Fitting an Antibody Fv to a DUF2314 Domain-Containing Protein

The target is a DUF2314 domain-containing protein from Mycobacterium.

Target sequence: MLAAVFGAGSPVVPMMHDDALNAASQRARSKLPALRALFNNGLAPGGFLLLKAPFDAADGVREWMWVEVSSWTDDAITGFLVNEPASSLDLHAGQTVEVAESTVFDYMHKRSDGVIDGNETERLICSRLN

Starting binder, an antibody Fv numbered sequentially along each chain: VH: EVKLLESGPGLVQPSQTLSLTCTVSGFSLTNYTTSWVRQPPGKGLEWIAAISSNGGTEYNSALKSRLSINRDTSKSQVFLKMNSLQTEDTAIYFCTRDGFMAPFAYWGPGTMVTVSS VL: DIQMTQSPPSLSASLGDKVTITCQASQDIISFLAWYQQKPGKAPRQLIRYVSNLDLGTPSRFSGSGSGRDFSFSISNVASEDIASYYCLQQFIGPTFGAGTKLEIK

Modelled complex:
Amino acid sequence: MLAAVFGAGSPVVPMMHDDALNAASQRARSKLPALRALFNNGLAPGGFLLLKAPFDAADGVREWMWVEVSSWTDDAITGFLVNEPASSLDLHAGQTVEVAESTVFDYMHKRSDGVIDGNETERLICSRLN
Amino acid sequence: EVKLLESGPGLVQPSQTLSLTCTVSGFSLTNYTTSWVRQPPGKGLEWIAAISSNGGTEYNSALKSRLSINRDTSKSQVFLKMNSLQTEDTAIYFCTRDGFMAPFAYWGPGTMVTVSS
Amino acid sequence: DIQMTQSPPSLSASLGDKVTITCQASQDIISFLAWYQQKPGKAPRQLIRYVSNLDLGTPSRFSGSGSGRDFSFSISNVASEDIASYYCLQQFIGPTFGAGTKLEIK
Repeated sequence: MLAAVFGAGSPVVPMMHDDALNAASQRARSKLPALRALFNNGLAPGGFLLLKAPFDAADGVREWMWVEVSSWTDDAITGFLVNEPASSLDLHAGQTVEVAESTVFDYMHKRSDGVIDGNETERLICSRLN
Repeated sequence: EVKLLESGPGLVQPSQTLSLTCTVSGFSLTNYTTSWVRQPPGKGLEWIAAISSNGGTEYNSALKSRLSINRDTSKSQVFLKMNSLQTEDTAIYFCTRDGFMAPFAYWGPGTMVTVSS
Repeated sequence: DIQMTQSPPSLSASLGDKVTITCQASQDIISFLAWYQQKPGKAPRQLIRYVSNLDLGTPSRFSGSGSGRDFSFSISNVASEDIASYYCLQQFIGPTFGAGTKLEIK
């Protein structure tokens, strides 16, 4: 469901730990070296790469949020938050953030030809709401 | 402040080549996709071409054989060339920049191109 | 190429009316749809991105909805400053604008 990725005012729900979601995350994480190379080689106009990562508020609330990648070096990913936080996080959509690669949970790659790759954890969550 | 300013020849004859320049300021071409969009008088908007932050290009499929988009990042300029002009190419040509998760977020004022003998 | 069929081509409304403009895509574009406003003699301005997300500075009386192939844009409480042409845009595969809707205030 892409509405949870792009919707204005849509809540970003904290993810619950379970074995199926963790397995999906590990599959996504195994692709990070190839995704870094892909990003740094250049995306065609109309394509983008999103990474899902955790953000912690001062009160201990953790929210998993999508970040559009703008720079990816050996140790650091910089990008823009895709949505407003649903929690009390002091962050806003469009804000520049840093993400440690080690904390990345999932990815989504939209190609200029319309192919959407990744986002397995959210597709898994959405399939269970039926 | 993000600014885009188009410049071009105004009047050209059929069969000639159009050359347009977009001069940008307030951002680096290496960080954003820039596009050309045109609008014939009294008609709607038509995307023409784009050049990405890393220099990748895409073209409107109907026009692709006649188009070339290039840039000079050190001069903050994007260039459009269109070969074999016809009267149907008469339009206002806009330079645009994408924004965060937003296509065509910033627009120049446009430059009028008239193709007439 | 993805065609966008926008309706109606023109609208006439009184101040305070609610108006609705529609766009239909020739194929599923999921939620990769935006709405633009173009006032006479001016460059277009983005109002809404990804179907329903209001851009900064877009009044809350503007709204968007839809998914897949069918999308709607509405202005509640139409004001004189809303005189403009309105365009949908798909950005799923090679950007394509709708033909536009001219809004006039009577």

Every structure and every binding outcome below is computed from modelled complexes of target and binder, not measured.

1. The first candidate carries VH Phe100Pro + VL Phe32Trp, one mutation in CDR-H3 and one in CDR-L1. It is predicted to bind worse than the starting binder, which remains the running best. VH Phe100 packs against target Glu68 and Phe80; Pro100 only grazes Ser70 and Phe80. VL Phe32 sits among target Leu2, Phe6, Phe48, Lys110 and Ile116, and Trp32 keeps only Phe6, Phe48 and Lys110. VH Met101 also loses target Leu50 and Glu68. Proline is smaller than phenylalanine and has no aromatic ring, which probably accounts for the thinner CDR-H3 contact.

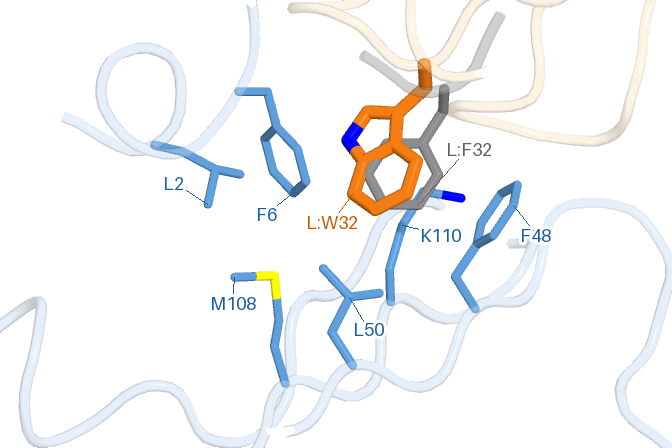
VL Phe32Trp near target Phe6, Phe48 and Lys110, with the old side chain in gray, the new one in orange and the target's residues in blue. Only one of the repeated predictions is pictured each time, with dashes for its possible hydrogen bonds; the text counts only contacts that most of the models share.

2. The next candidate combines VH Ser52Ala + VH Asn54Leu + VL Phe92Ile + VL Ile93Gln, in CDR-H2 and CDR-L3. The modelled interface deteriorates badly, and the running best stays. In it, the VH Ser52 side chain hydrogen-bonds to the backbone of target Leu43 and packs on Pro45, while VH Asn54 packs on Gly42. VL Phe92 packs on Lys110 and Gly114 and makes a backbone hydrogen bond to Lys110; VL Ile93 packs on Asp113 and Gly114. The model finds no dependable placement for the mutated binder, so its new contacts cannot be read. One likely cost is at position 52, since alanine has no hydroxyl with which to keep the hydrogen bond.

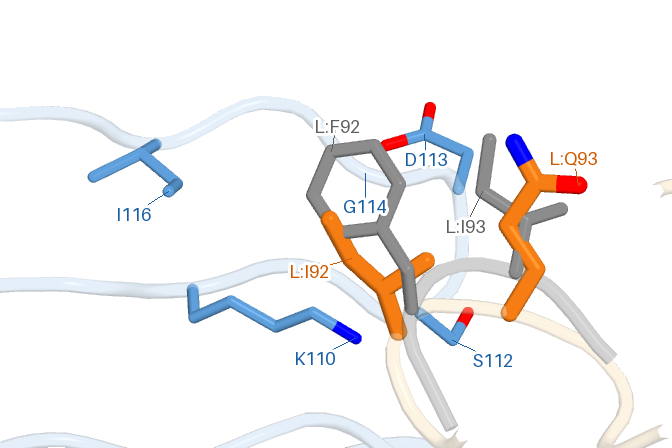
VL Phe92Ile and Ile93Gln near target Lys110, Asp113 and Gly114.

3. This candidate pairs VH Gly56Leu in CDR-H2 with VL Phe32Tyr in CDR-L1. The modelled interaction gets much weaker, and the running best is unchanged. VH Gly56 has only a glancing contact with target Pro45, whereas VL Phe32 lies against Leu2, Phe6, Phe48, Lys110 and Ile116. Again the binder cannot be placed reliably. Tyrosine keeps the ring but adds a polar hydroxyl, which may sit poorly among these largely nonpolar residues; the pair does not show which mutation is at fault.

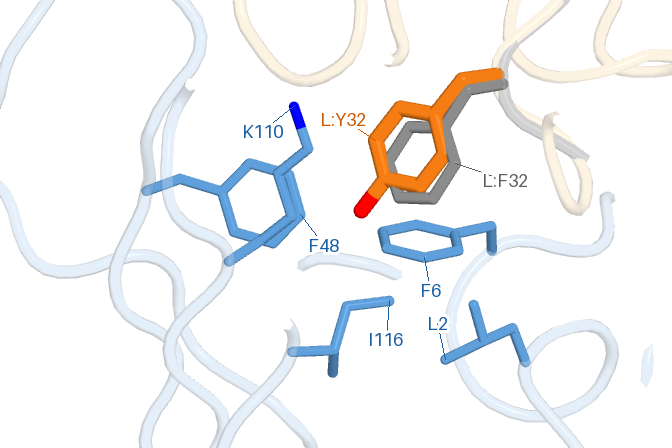
VL Phe32Tyr near target Leu2, Phe6, Phe48, Lys110 and Ile116.

4. Four mutations come together here: VH Asn54Thr + VL Ile30Tyr + VL Gln91Tyr + VL Phe92Leu. The set is expected to hurt binding, and the running best holds. VH Thr54 still packs on target Gly42, and VL Tyr30 keeps Leu2 while adding Ile116. VL Tyr91 and Leu92 both retain their backbone hydrogen bonds to Lys110, but Leu92 packs only on Gly114, no longer on Lys110. Elsewhere, VL Phe32 loses Leu2 and the VL Asn53 side chain loses its hydrogen bond to the backbone of Phe6. Leucine's smaller, non-aromatic side chain may explain the lost packing on Lys110.

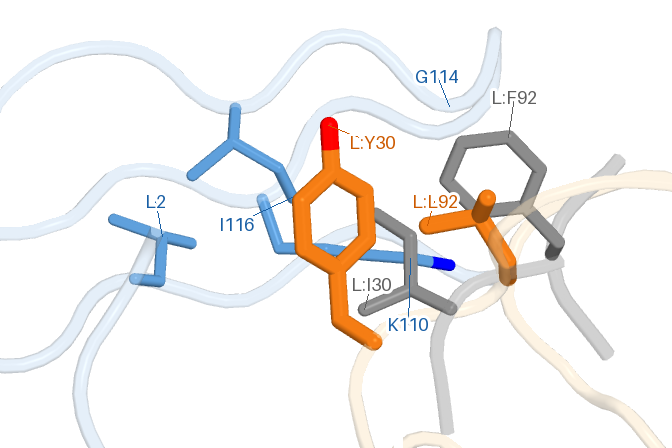
VL Phe92Leu and Ile30Tyr near target Leu2, Lys110, Gly114 and Ile116.

5. The next set is VH Gly56Leu + VL Ser31Pro + VL Ile93Ala + VL Pro95Asn. The modelled interface improves, and this candidate becomes the running best. VH Leu56 now packs on target Gly42, Leu43 and Ala44, where Gly56 only brushed Pro45. VL Pro31 packs on Leu2 and Phe6, where Ser31 had no steady contact. VL Ala93 keeps Asp113 but gives up Gly114, and position 95 has no steady contact before or after. VH Glu58 gains a hydrogen bond to Ser112, although VH Met101 loses Leu50 and VL residues 30 and 32 lose Leu2. The nonpolar surface added at VH 56 and VL 31 is a plausible source of the gain, but the four mutations are not separated.

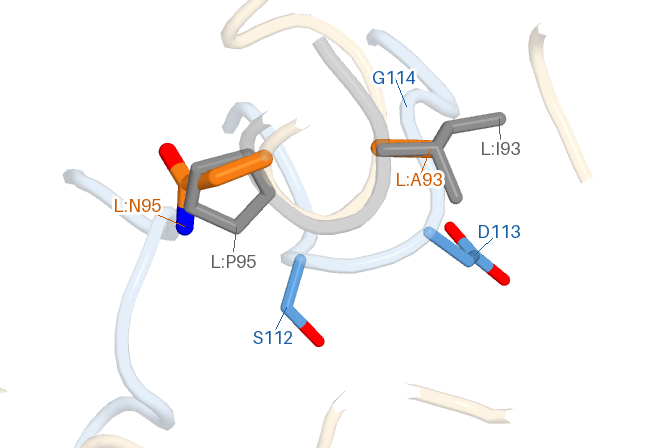
VL Ile93Ala and Pro95Asn near target Ser112, Asp113 and Gly114.

6. All four mutations are now in VL: Pro31Leu + Asn53Ser + Phe92Met + Ala93Tyr. The candidate is predicted to bind far worse, so the running best stands. Most local contacts survive. Leu31 exchanges target Phe6 for Ala3, Ser53 still hydrogen-bonds to the backbone of Phe6 and now also Gly7, and Met92 keeps its backbone hydrogen bond to Lys110 and its packing on Gly114. Tyr93 adds Gly114 to Asp113. Yet the whole binder shifts on the target, and VH Glu58 loses its hydrogen bond to Ser112. The bulk of tyrosine in place of alanine may contribute to that shift.

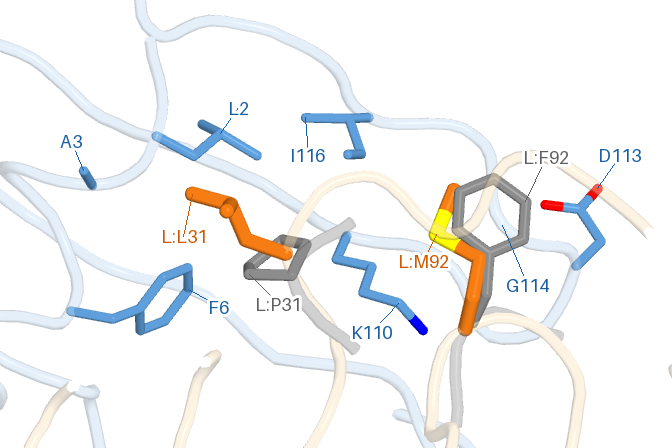
VL Phe92Met and Pro31Leu near target Leu2, Ala3, Phe6, Lys110 and Gly114.

7. This candidate has VH Ala50Glu + VL Ile30Leu + VL Tyr50Ile + VL Phe92Leu. It is predicted to bind worse, and the running best does not change. The contacts hardly move: VH Glu50 still packs on target Pro45, VL Leu30 still only touches Leu2, VL Ile50 still packs on Phe6, and VL Leu92 keeps both its backbone hydrogen bond to Lys110 and its packing on Gly114. The recorded loss is the VL Asn53 side-chain hydrogen bond to the backbone of Phe6. Placing a charged glutamate against nonpolar Pro45 may add a cost that a contact list misses.

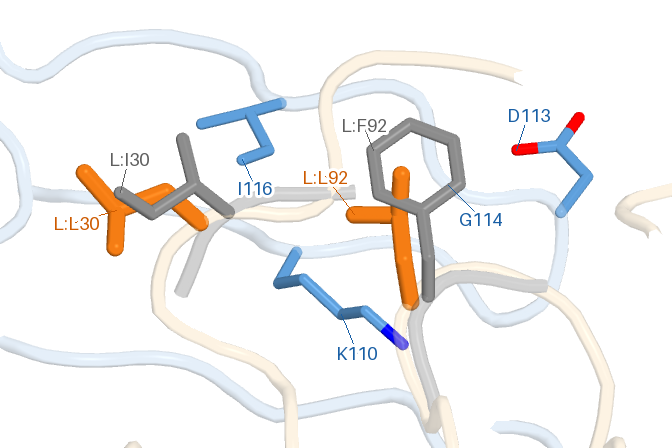
VL Phe92Leu and Ile30Leu near target Lys110, Asp113, Gly114 and Ile116.

8. Next come VH Ile51Leu + VH Phe100Pro + VL Phe32Asp + VL Asn53Met. The modelled interface deteriorates sharply, and the running best is kept. In it, VH Ile51 just reaches target Pro45, VH Phe100 packs on Phe80 and Gly94, VL Phe32 packs on Phe6, Phe48, Lys110 and Ile116, and the VL Asn53 side chain hydrogen-bonds to the backbone of Phe6. The model gives no trustworthy position for the mutated binder. Aspartate at VL 32 is a strong suspect, because it puts a charge among mostly nonpolar neighbours.

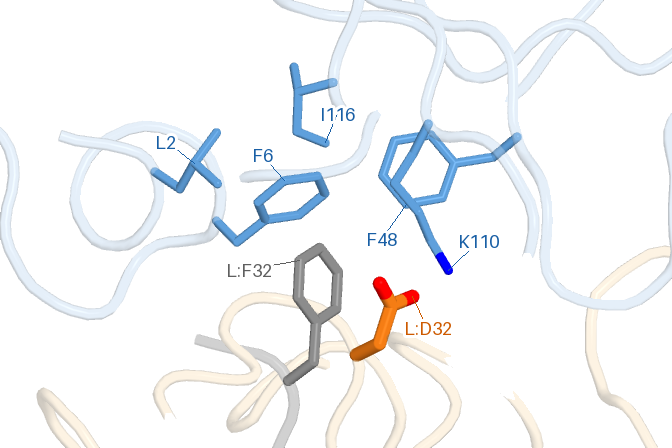
VL Phe32Asp near target Leu2, Phe6, Phe48, Lys110 and Ile116.

9. The mutations here are VH Glu58Asp + VL Pro31Ile + VL Gln91Tyr + VL Phe92Leu. The predicted binding is about the same, and the running best stays in place. VH Asp58 still packs on target Pro45 but loses the hydrogen bond to Ser112, probably because its side chain is shorter. VL Ile31 retains Leu2 and Phe6, and VL Tyr91 and Leu92 retain their backbone hydrogen bonds to Lys110. VL Ile30 gains packing on Leu2, so a loss and a gain sit side by side.

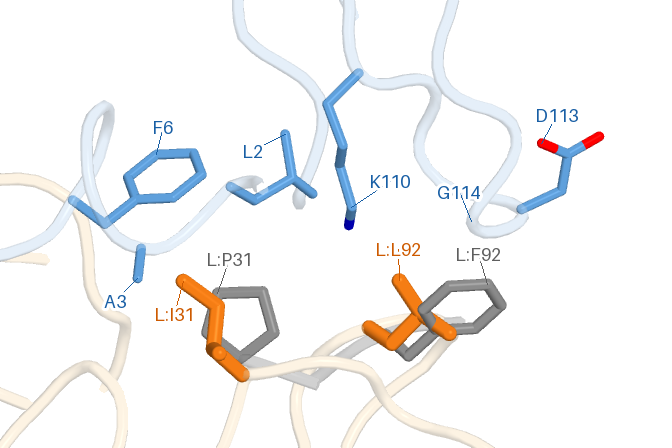
VL Phe92Leu and Pro31Ile near target Leu2, Phe6, Lys110 and Gly114.

10. Two VL mutations are paired: Phe32Leu in CDR-L1 + Tyr50Phe in CDR-L2. The modelled interaction gets much weaker, and the running best remains. Leu32 keeps target Phe6, Phe48 and Lys110 but loses Ile116, while Phe50 still packs on Phe6. VL Gly94 even gains a backbone-to-backbone hydrogen bond with Ser112. So small a change in contacts does not fully explain so large a drop, though losing the aromatic ring at position 32 is a reasonable suspect.

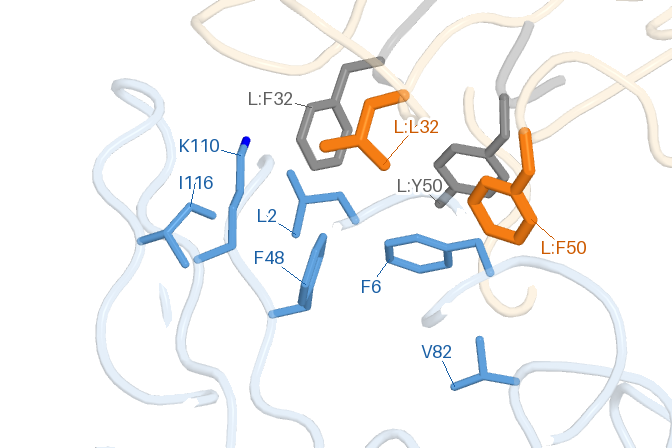
VL Phe32Leu and Tyr50Phe near target Phe6, Phe48, Lys110 and Ile116.

11. This candidate brings VH Thr33Val + VL Ile30Gly + VL Asn53Val + VL Gln91Tyr. It is predicted to bind better and becomes the running best. VH Val33 packs on target Pro45, as Thr33 did. VL Gly30 gives up a faint contact with Leu2, Val53 trades the side-chain hydrogen bond to the backbone of Phe6 for light contact with Phe6 and Gly7, and Tyr91 only lightly touches Lys110. VH Met101 gains Val82. These contacts do not explain the improvement, and no single mutation can be credited.

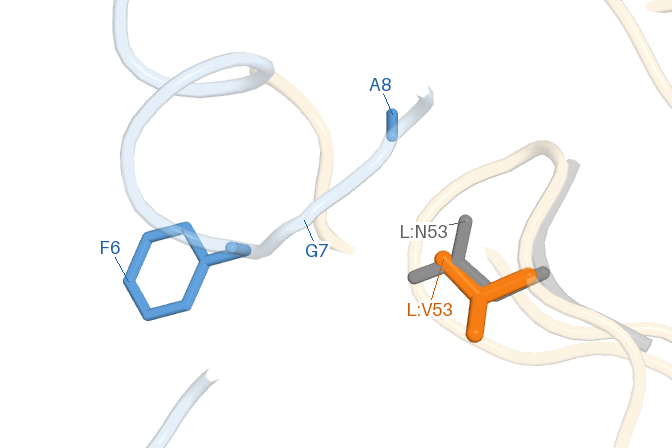
VL Asn53Val near target Phe6, Gly7 and Ala8.

12. VH Phe100Pro + VL Phe32Trp, the pair from the first candidate, returns on the present background. This time the modelled interface improves, and the candidate becomes the running best. VH Pro100 keeps only target Phe80 from a wider patch of Phe80, Leu81, Val82, Ala93 and Gly94. VL Trp32 holds Phe6, Phe48 and Lys110 and adds Leu50, as its larger aromatic surface might allow. VH Met101 gains Phe80 and Gly94, and the VH Asn54 side chain gains a hydrogen bond to the backbone of Asn41. Against this, VH Ser52 loses its hydrogen bond to Leu43, and VH Leu56 loses Gly42 and Leu43. The same pair can thus be predicted to hurt on one background and help on another.

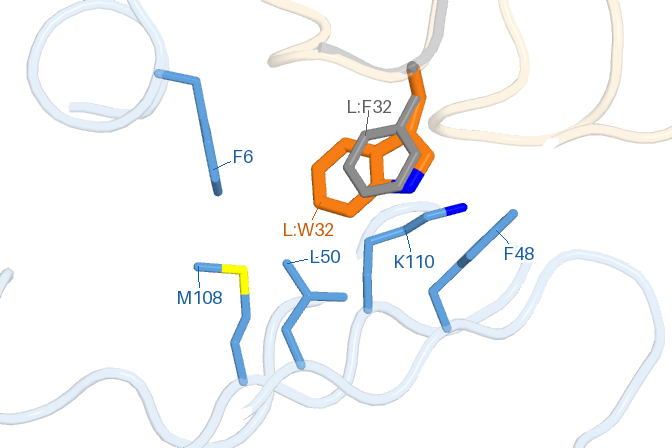
VL Phe32Trp near target Phe6, Phe48, Leu50 and Lys110.

13. Two VH mutations follow: Ile51Asn in CDR-H2 + Met101Thr in CDR-H3. They are expected to hurt binding severely, and the running best stands. Asn51 touches target Pro45 as slightly as Ile51 did. Thr101 still packs on Phe80 but loses Gly94, consistent with its shorter side chain. The pair leaves open how much each mutation contributes.

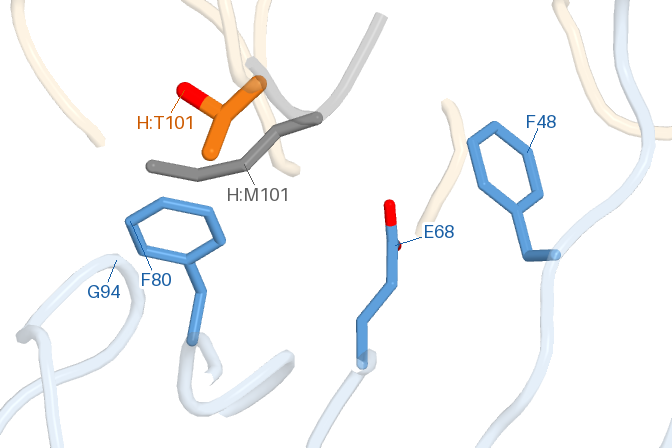
VH Met101Thr near target Glu68, Phe80 and Gly94.

14. The last candidate carries VL Tyr50Glu + VL Ser52Trp, both in CDR-L2. It is predicted to bind far worse, and the running best is retained. VL Tyr50 hydrogen-bonds to target Glu68 and packs on it and Val82; Glu50 packs on Phe6 instead. Trp52 gains Ala3, Gly7 and Ala8, where Ser52 only grazed Ala93. The binder shifts, and VH Met101 and Tyr32 pick up new contacts, but VH Val33 loses Pro45, VH Asn54 loses its hydrogen bond to Asn41, and VH Glu58 loses its own to Ser112. Two negative charges, VL Glu50 and target Glu68, would repel each other, which may help drive the shift.

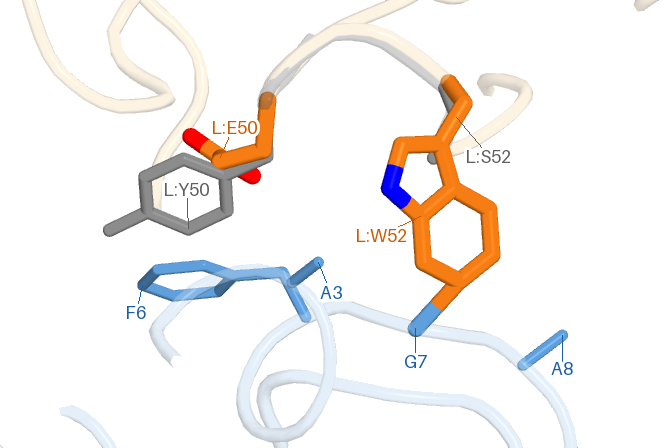
VL Tyr50Glu and Ser52Trp near target Ala3, Phe6, Gly7 and Ala8.

The overall best is candidate 12, which is predicted to bind far better than the starting binder, with a confidently modelled interface.

Final binder: VH: EVKLLESGPGLVQPSQTLSLTCTVSGFSLTNYVTSWVRQPPGKGLEWIAAISSNGLTEYNSALKSRLSINRDTSKSQVFLKMNSLQTEDTAIYFCTRDGPMAPFAYWGPGTMVTVSS VL: DIQMTQSPPSLSASLGDKVTITCQASQDIGPWLAWYQQKPGKAPRQLIRYVSVLDLGTPSRFSGSGSGRDFSFSISNVASEDIASYYCLQYFAGNTFGAGTKLEIK

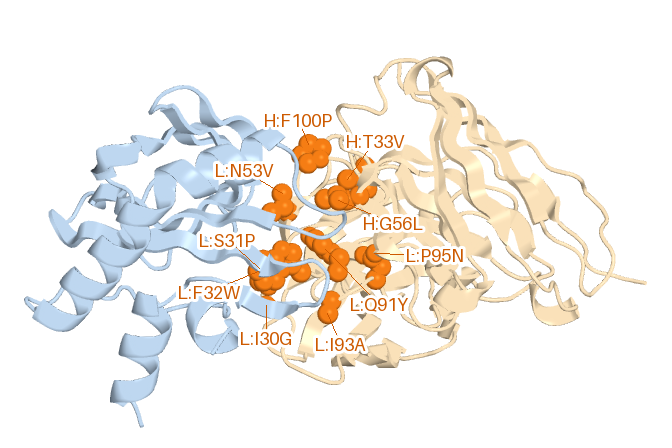
The whole final complex, with the target in pale blue, the binder in pale orange and the side chains that differ from the start as orange spheres.

What does this target want from a binder? The predictions favor a large aromatic side chain at VL 32, against target Phe6, Phe48, Leu50 and Lys110. Phenylalanine and tryptophan both serve, depending on the background, while every set containing tyrosine, leucine or aspartate there fares far worse. At VL 50 they favor tyrosine, which can reach Glu68; isoleucine, phenylalanine and glutamate all appear in losing sets, and glutamate brings a like charge. VL 92 holds Lys110 through its backbone. Phenylalanine is the safest choice there, although leucine is tolerated in one set. A small residue suits VL 93, and proline suits VL 31, with isoleucine a possible substitute.

On VH, the predictions favor small or nonpolar residues at 33 and 50 against Pro45, leucine at 56, asparagine at 54 and glutamate at 58 near Ser112. Methionine at 101 packs on Phe80 and Gly94. Proline at VH 100 pays off only on the later background. What to avoid is charge in the nonpolar patches, and bulk at VL 93 or VL 52. Most of these mutations were modelled in groups, so each preference is a lead to test singly, not a settled rule.